Biochemist: A lone tyrosine stands out in the helical site on our target, a polymerase beta nucleotidyltransferase domain-containing protein from unclassified Candidatus Latescibacteria.

Target: MNRSQSQFRKNLLRIQKAFFEEKAAAFDLDMAFLYGSWAGGYPRKDSDIDVALHFSPTHATDEAIFDRLTDISLELSLRTKKEVNAIPIFDDFRKPMLYYNAVVLGLPLYIRDFSGYADLKNYSVFQMEDFSLFGISWQIKAARKHLKELQNV

Starting minibinder: MSLEELLDRLAELRKETREREKELKELRQDLKQLAIELKNATKAGEKGADEMKDLIDAMEEVLDKMEKIRNELKDIYDEEREAYEEYQRERRRQ

Structure prediction before any mutation:
């Protein structure tokens, strides 16, 4: 690996980690994850930074959360000199494959509470399995019932 | 444990996570293929009954393996939490 390229990637990570350490309290952020090409893929120098953000449980509206994402994206873009795509990790897990890629396969940039991080990883695995295996348990149950009827035992 | 040793432990736990994810991905692919075969055997009626039984057993074996790996991941995440909490305590002592 080119030493200059390795140092560039390390500096980019350091900038992101420092940003979230500085800003987490102001945005009520409890976890941030780098995913996509920069997290372990093959980024190009012009690749966007993809981050997924989990906010502390509050009564904030979805609109308020998206406003925070916009502010975070802009501020982090200014510091990294890269386009930043920020997504929320909602507790209803509406995008289980995306959340799994960020939380389980991604690189943590900021973690306030490591018990919460362990719980989120466990939940992400369960939700990914529910998503990817939808209908399998039903198919097995139906097949066993059908087999029993065919064999009349 | 030293800070360096704790960081090395965290890196090893991340490697173990990646290995289990690869196994889970392969098992998900296996399970989806078996589901296709089970659908086809079901269409054969009585002629397909022995194959259905074998396929159901194979699918349940894959599901059991996936559950075992998921439990291993839970243990790895617990160890990761403990190592990071110790890392933070050690940093504060310096």
């Amino acid at each position: 690996m080119n030493r200059s390229q390795s140092q560039f990637r390390k500096n980019l990570l350091r900038i992101q980690k420092a940003f979230f350490e500085e800003k987490a309290a102001a945005f009520d952020l409890d976890m941030a994850f780098l995913y996509g090409s920069w997290a372990g893929g093959y980024p190009r120098k012009d690749s966007d930074i993809d981050v997924a953000l989990h906010f502390s449980p509050t009564h904030a509206t979805d609109e308020a959360i998206f406003d925070r994402l916009t502010d975070i994206s802009l501020e982090l873009s200014l510091r990294t000199k890269k386009e930043v795509n920020a997504i929320p990790i909602f507790d209803d897990f509406r995008k289980p494959m995306l959340y799994y890629n960020a939380v389980v396969l991604g690189l943590p940039l900021y973690i306030r509470d490591f018990s919460g991080y362990a719980d989120l990883k466990n939940y992400s695995v369960f939700q990914m399995e529910d998503f990817s295996l939808f209908g399998i348990s039903w198919q097995i149950k139906a097949a066993r019932k059908h087999l029993k009827e065919l064999q009349n035992v | 444990m030293s800070l360096e040793e704790l960081l090395d432990r965290l890196a090893e736990l991340r490697k173990e996570t990646r290995e289990r994810e690869k196994e889970l991905k392969e098992l998900r692919q296996d399970l989806k293929q078996l589901a296709i075969e089970l659908k086809n055997a079901t269409k054969a009626g009585e002629k397909g009954a022995d194959e259905m039984k074998d396929l159901i057993d194979a699918m349940e074996e894959v599901l059991d393996k996936m559950e075992k790996i998921r439990n291993e991941l839970k243990d790895i995440y617990d160890e990761e939490r403990e190592a990071y909490e110790e890392y933070q305590r050690e940093r504060r002592r310096q």

Structural biologist: All structures and binding outcomes here are computed, not measured. The binder has two helices and 94 residues; every higher residue number belongs to the target.

Biochemist: What do T17A, T42S and R81K do?

Structural biologist: They give a better predicted binder, which becomes the baseline. On helix 2, Arg81 rests against target Phe114 and Ser115, whereas Lys81 keeps Ser115 and forms a salt bridge with Asp119. On helix 1, position 17 makes no lasting contact and Ser42 only grazes His146. The charge pair may help, but no edit is isolated.

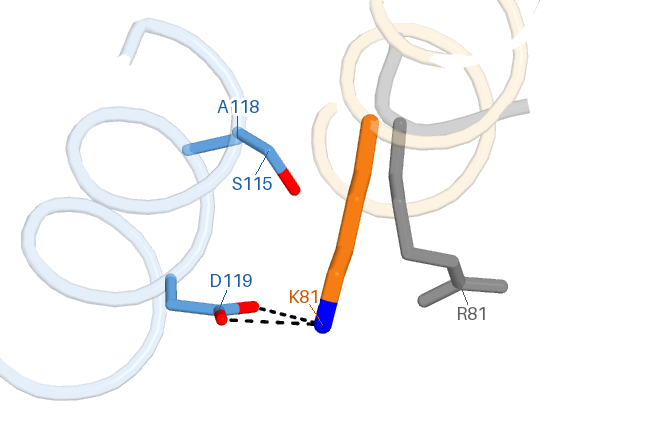
R81K near Ser115, Ala118 and Asp119, with the old side chain gray, the new one orange and target residues blue. Each close-up shows one of several predicted models, with close polar atoms joined by dashes; the description keeps to bonds found in a majority of the models.

Biochemist: And L38F with G45R?

Structural biologist: That candidate is a much poorer predicted binder. Leu38 on helix 1 touches target Gln139 and Ala143; phenylalanine keeps only Ala143, and binder Ala35 loses its backbone hydrogen bond to Gln139. Arg45, in the loop, finds no partner. The ring may be too bulky.

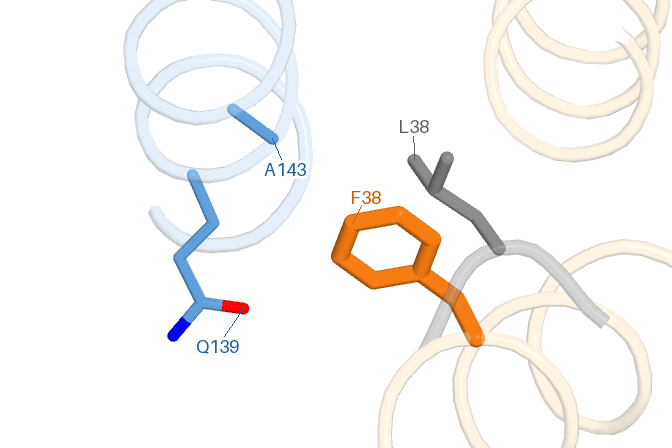
L38F beside target Gln139 and Ala143.

Biochemist: How about L24K and A35L, on helix 1?

Structural biologist: They are predicted to be very harmful. Leu35 leans on target Gln139, but the backbone hydrogen bond disappears, as does Leu38's contact there, suggesting crowding. Position 24 only skims the target either way.

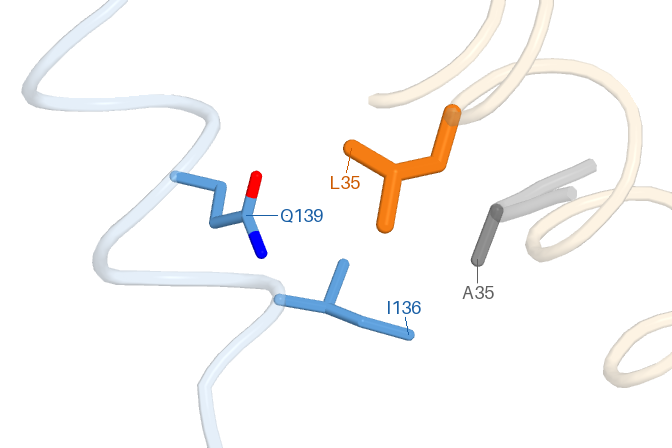
A35L with target Ile136 and Gln139.

Biochemist: What comes of K32Q and E67H?

Structural biologist: This pair is predicted to be helpful and joins the baseline. Glu67 on helix 2 has no stable partner, while His67 hydrogen-bonds to target Glu129. Replacing an acid with a donor near another acid plausibly explains it, although Gln32, off the interface on helix 1, could contribute.

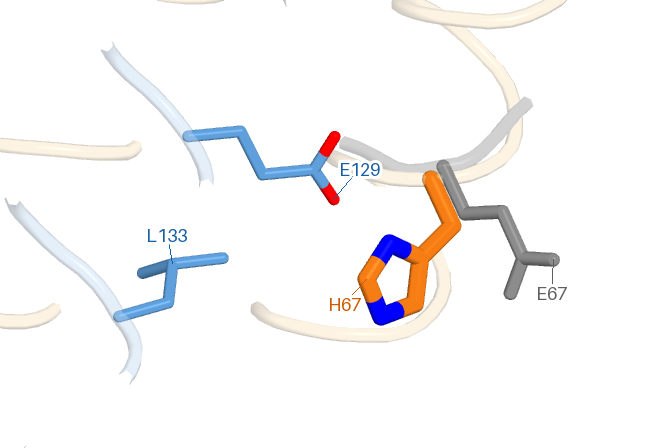
E67H near target Glu129 and Leu133.

Biochemist: Take A35Y, E46M and E60W.

Structural biologist: The result is a far poorer predicted binder. On helix 2, Trp60 lies against target Ile140 and Arg144 but forfeits glutamate's salt bridge to that arginine. Tyr35 loses the backbone bond to Gln139, while Met46 reaches Leu150. The added packing apparently cannot replace those polar links.

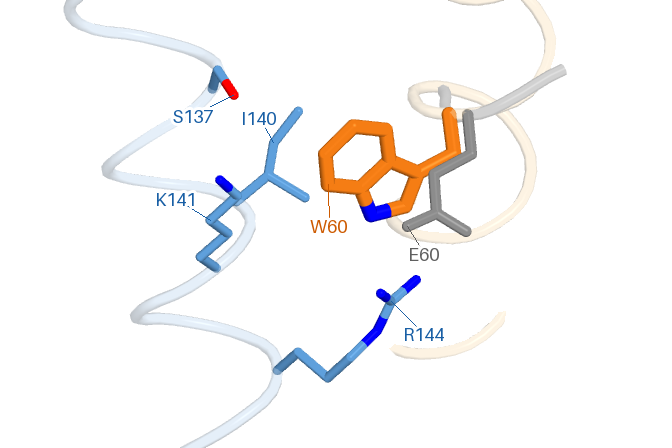
E60W among target Ile140, Lys141 and Arg144.

Biochemist: What about E21Q with Y84K?

Structural biologist: Together they are predicted to be strongly harmful. Gln21 on helix 1 still meets target Val104, and Lys84 on helix 2 still meets Phe114, so those contacts explain little. Lysine may suit an aromatic neighbour less than tyrosine does; binder His67 also loses its hydrogen bond.

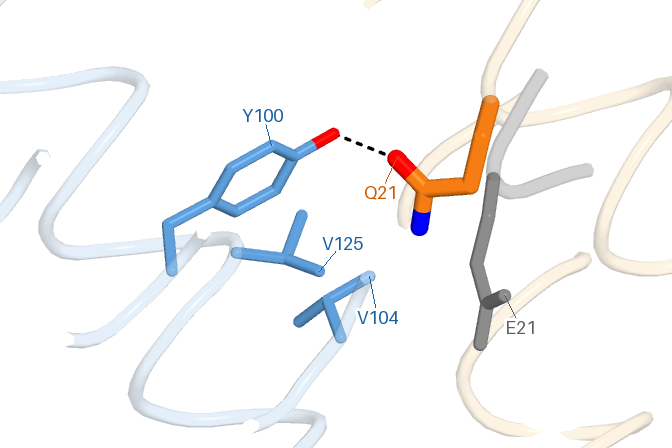
E21Q beside target Tyr100, Val104 and Val125.

Biochemist: And K43A plus E51R?

Structural biologist: They are predicted to be harmless, with no real gain, so the baseline stays. These positions, one on each helix, have no steady hold on the target before or after.

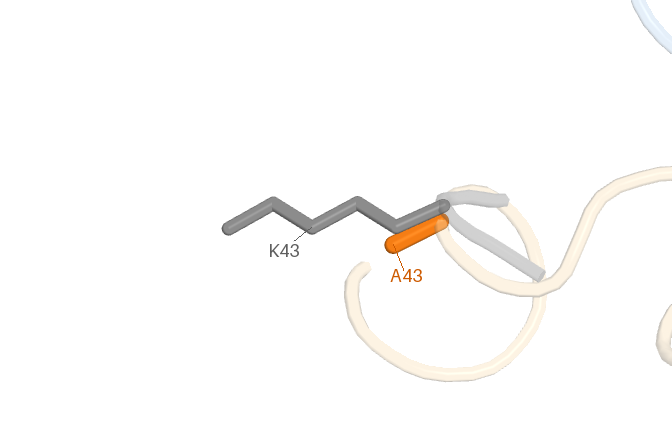
K43A, with no target residue close enough to draw.

Biochemist: How do E46F, A49Y and D78S fare, on helix 2?

Structural biologist: Predicted binding is about the same, and they are not kept. Both new rings settle against target Leu150, and Tyr49 also against Leu147, where the old residues merely brush past. Ser78 drops a faint contact with Asn122. More packing at this end seems to offer little.

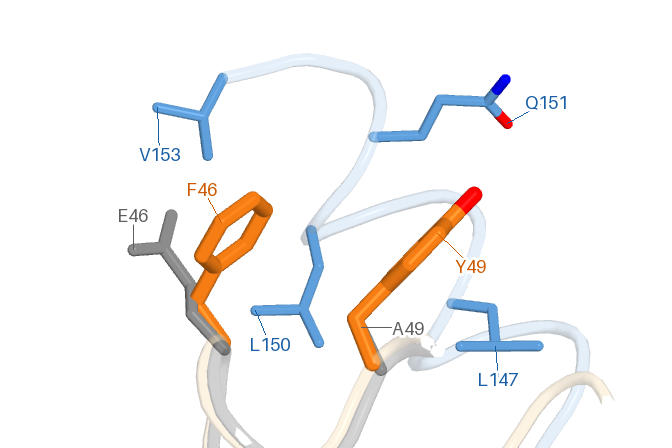
A49Y and E46F near target Leu147 and Leu150.

Biochemist: What happens with L38A and R70E?

Structural biologist: They make a much poorer predicted binder, with no reliable pose to inspect. In the baseline, Arg70 on helix 2 forms a salt bridge with target Glu129. Glutamate would presumably be repelled, and Ala38 would fill less space against Gln139 and Ala143.

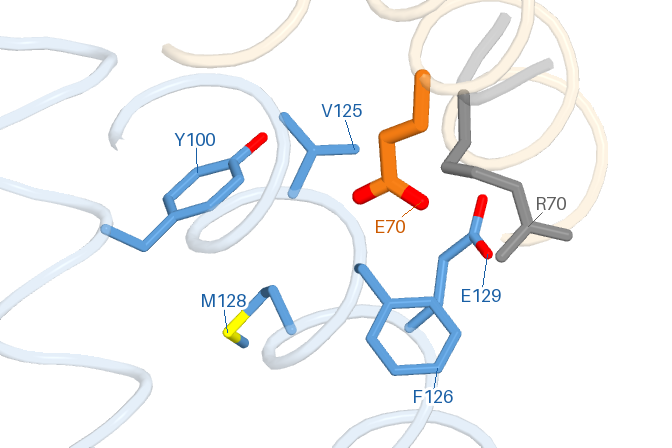
R70E with target Val125, Phe126 and Glu129.

Biochemist: Consider E46D, E80V and K81G.

Structural biologist: This helix 2 set is predicted to be very harmful. Val80 gives up the salt bridge to target Lys121, and Gly81 the one to Asp119; glycine may also loosen the helix. Position 46 still just grazes Leu150.

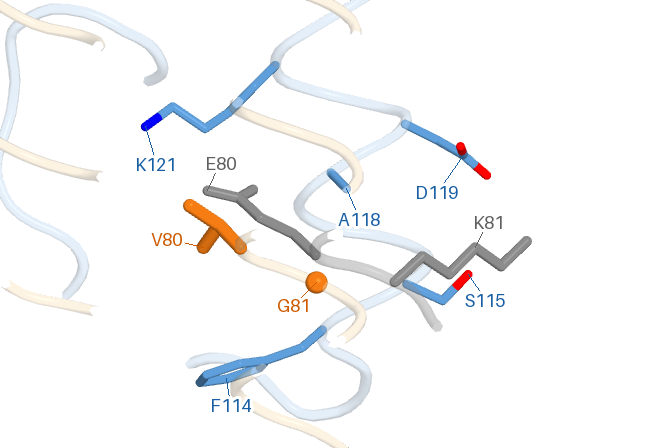
K81G and E80V near target Phe114, Asp119 and Lys121.

Biochemist: What of L31A, I56V and R70E?

Structural biologist: That is a far poorer predicted binder. Glu70 puts a negative charge beside target Glu129, replacing the salt bridge. Ala31 on helix 1 nearly loses Ile136, and Val56 on helix 2 keeps Arg144 but loses Ala143. Repulsion and thinner packing could both matter.

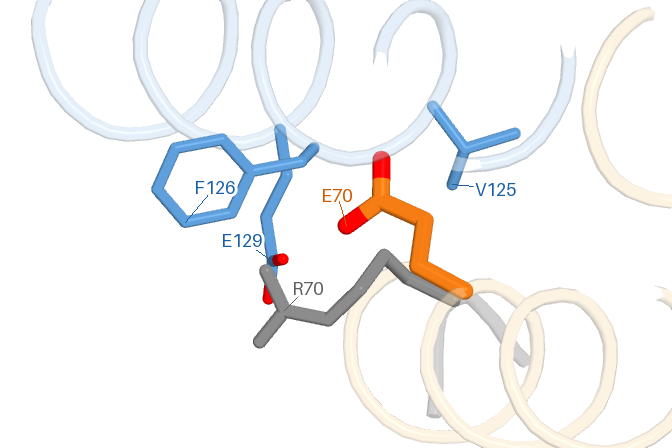
R70E beside target Val125, Phe126 and Glu129.

Biochemist: And E46A with Y77W?

Structural biologist: The pair is predicted to be harmful. Tyr77 on helix 2 nestles against target Lys121, Asn122 and Val125. Tryptophan keeps these and adds Val104, but binder Leu63 loses Leu133 and His67 its hydrogen bond. Perhaps the larger ring shifts the helix. Position 46 remains marginal.

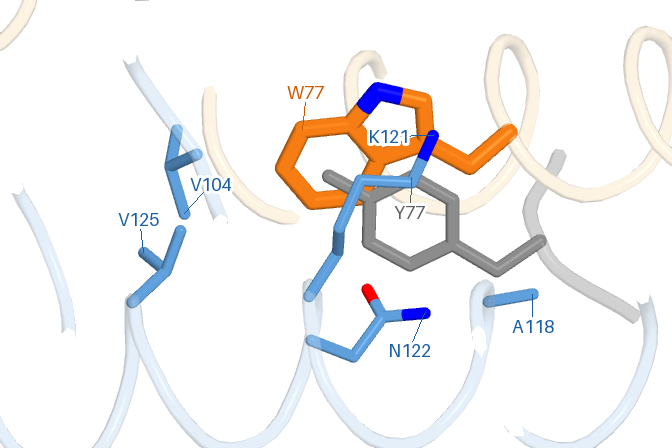
Y77W among target Val104, Lys121, Asn122 and Val125.

Biochemist: How does A35L do alongside Y77Q?

Structural biologist: It gives a much poorer predicted binder, whose placement is too uncertain for reading contacts. Glutamine removes the ring lying against target Val125, and leucine may again crowd Gln139, but their effects cannot be separated.

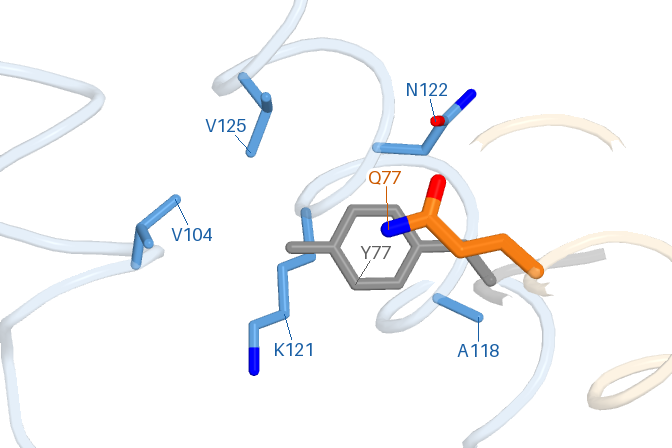
Y77Q with target Lys121, Asn122 and Val125.

Biochemist: What do E60D and K81E bring?

Structural biologist: They are predicted to be strongly harmful. Asp60 retains the bridge to target Arg144. Glu81 hydrogen-bonds to Ser115 but loses lysine's bridge to Asp119, and binder His67 loses its bond to Glu129. Charge reversal is a plausible cause, though the shorter acid may contribute.

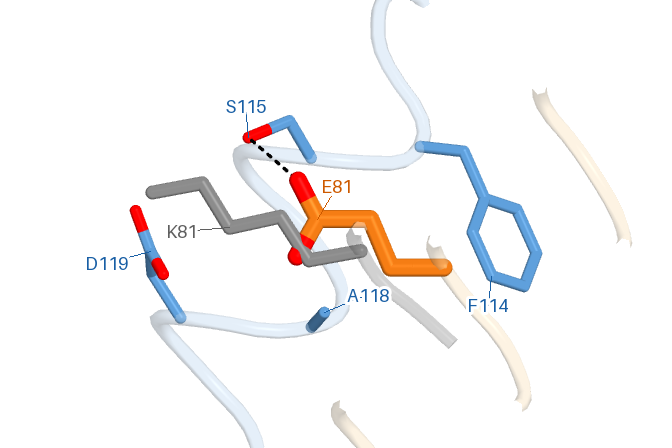
K81E near target Ser115, Ala118 and Asp119.

Biochemist: And R28F with E85L?

Structural biologist: This candidate is a better predicted binder and becomes the baseline. Arg28 on helix 1 hydrogen-bonds to target Tyr100 and touches Met128 and Ser132. Phenylalanine trades that bond for added contact with Met97 and Phe131, a largely nonpolar patch that probably suits a ring. Leu85 on helix 2 gives up a hydrogen bond to Ser115; its share is unknown.

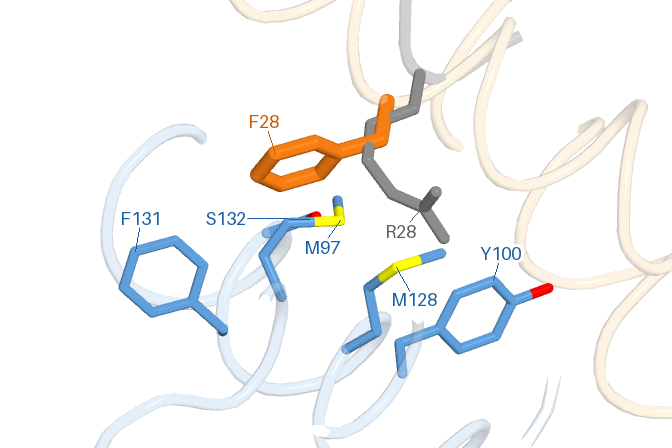
R28F among target Met97, Tyr100, Met128, Phe131 and Ser132.

Biochemist: What about L38H and K81T?

Structural biologist: They are predicted to be very harmful, and no trustworthy pose emerges. Histidine is more polar than the leucine facing target Ala143, and threonine cannot supply lysine's charge to Asp119; either could be responsible.

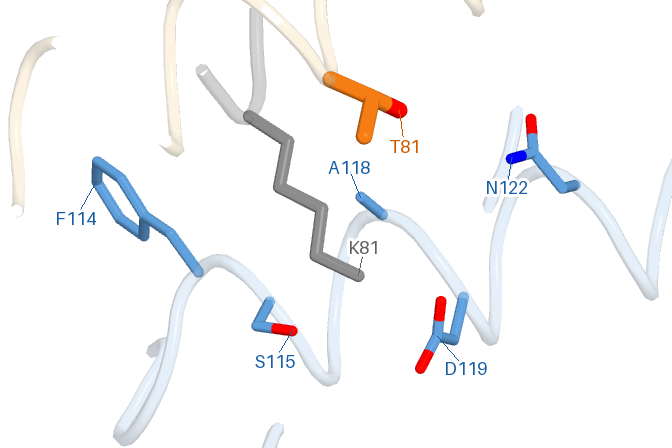
K81T with target Ser115, Ala118 and Asp119.

Biochemist: Which design comes out best?

Structural biologist: The one carrying T17A, R28F, K32Q, T42S, E67H, R81K and E85L. It is a far better predicted binder than the start, with a confidently modelled interface.

Final design: MSLEELLDRLAELRKEAREREKELKELFQDLQQLAIELKNASKAGEKGADEMKDLIDAMEEVLDKMHKIRNELKDIYDEEKEAYLEYQRERRRQ

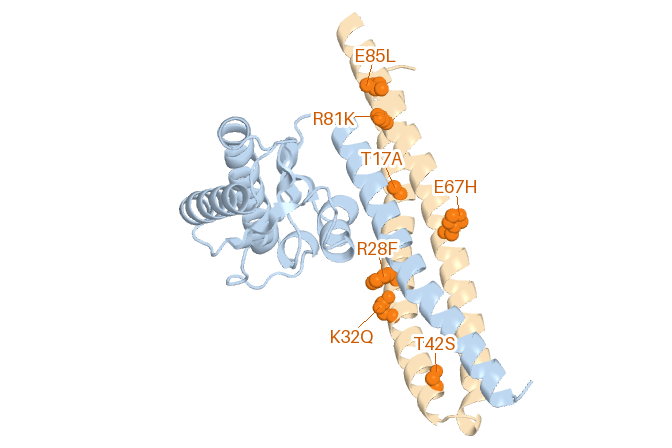
The final complex, with the target pale blue, the binder pale orange and changed side chains as orange spheres.

Biochemist: So what does this target want?

Structural biologist: The predictions favor a nonpolar face edged with matched charges, though grouped edits leave individual roles inferred. Helix 1 offers aromatic Phe28 to the patch around target Met128, Leu31 to Ile136, and small Ala35 and aliphatic Leu38 to Gln139. On helix 2, Ile56 and the rings of Tyr77 and Tyr84 provide packing. Binder Glu60 and Glu80 pair with target Arg144 and Lys121, binder His67 and Arg70 with Glu129, and binder Lys81 with Asp119.

They disfavor bulk at 35, replacing Leu38 or Tyr77, acids at 70 or 81, and trading Glu60's salt bridge for a ring. Extra aromatics near target Leu150 bring no evident predicted gain.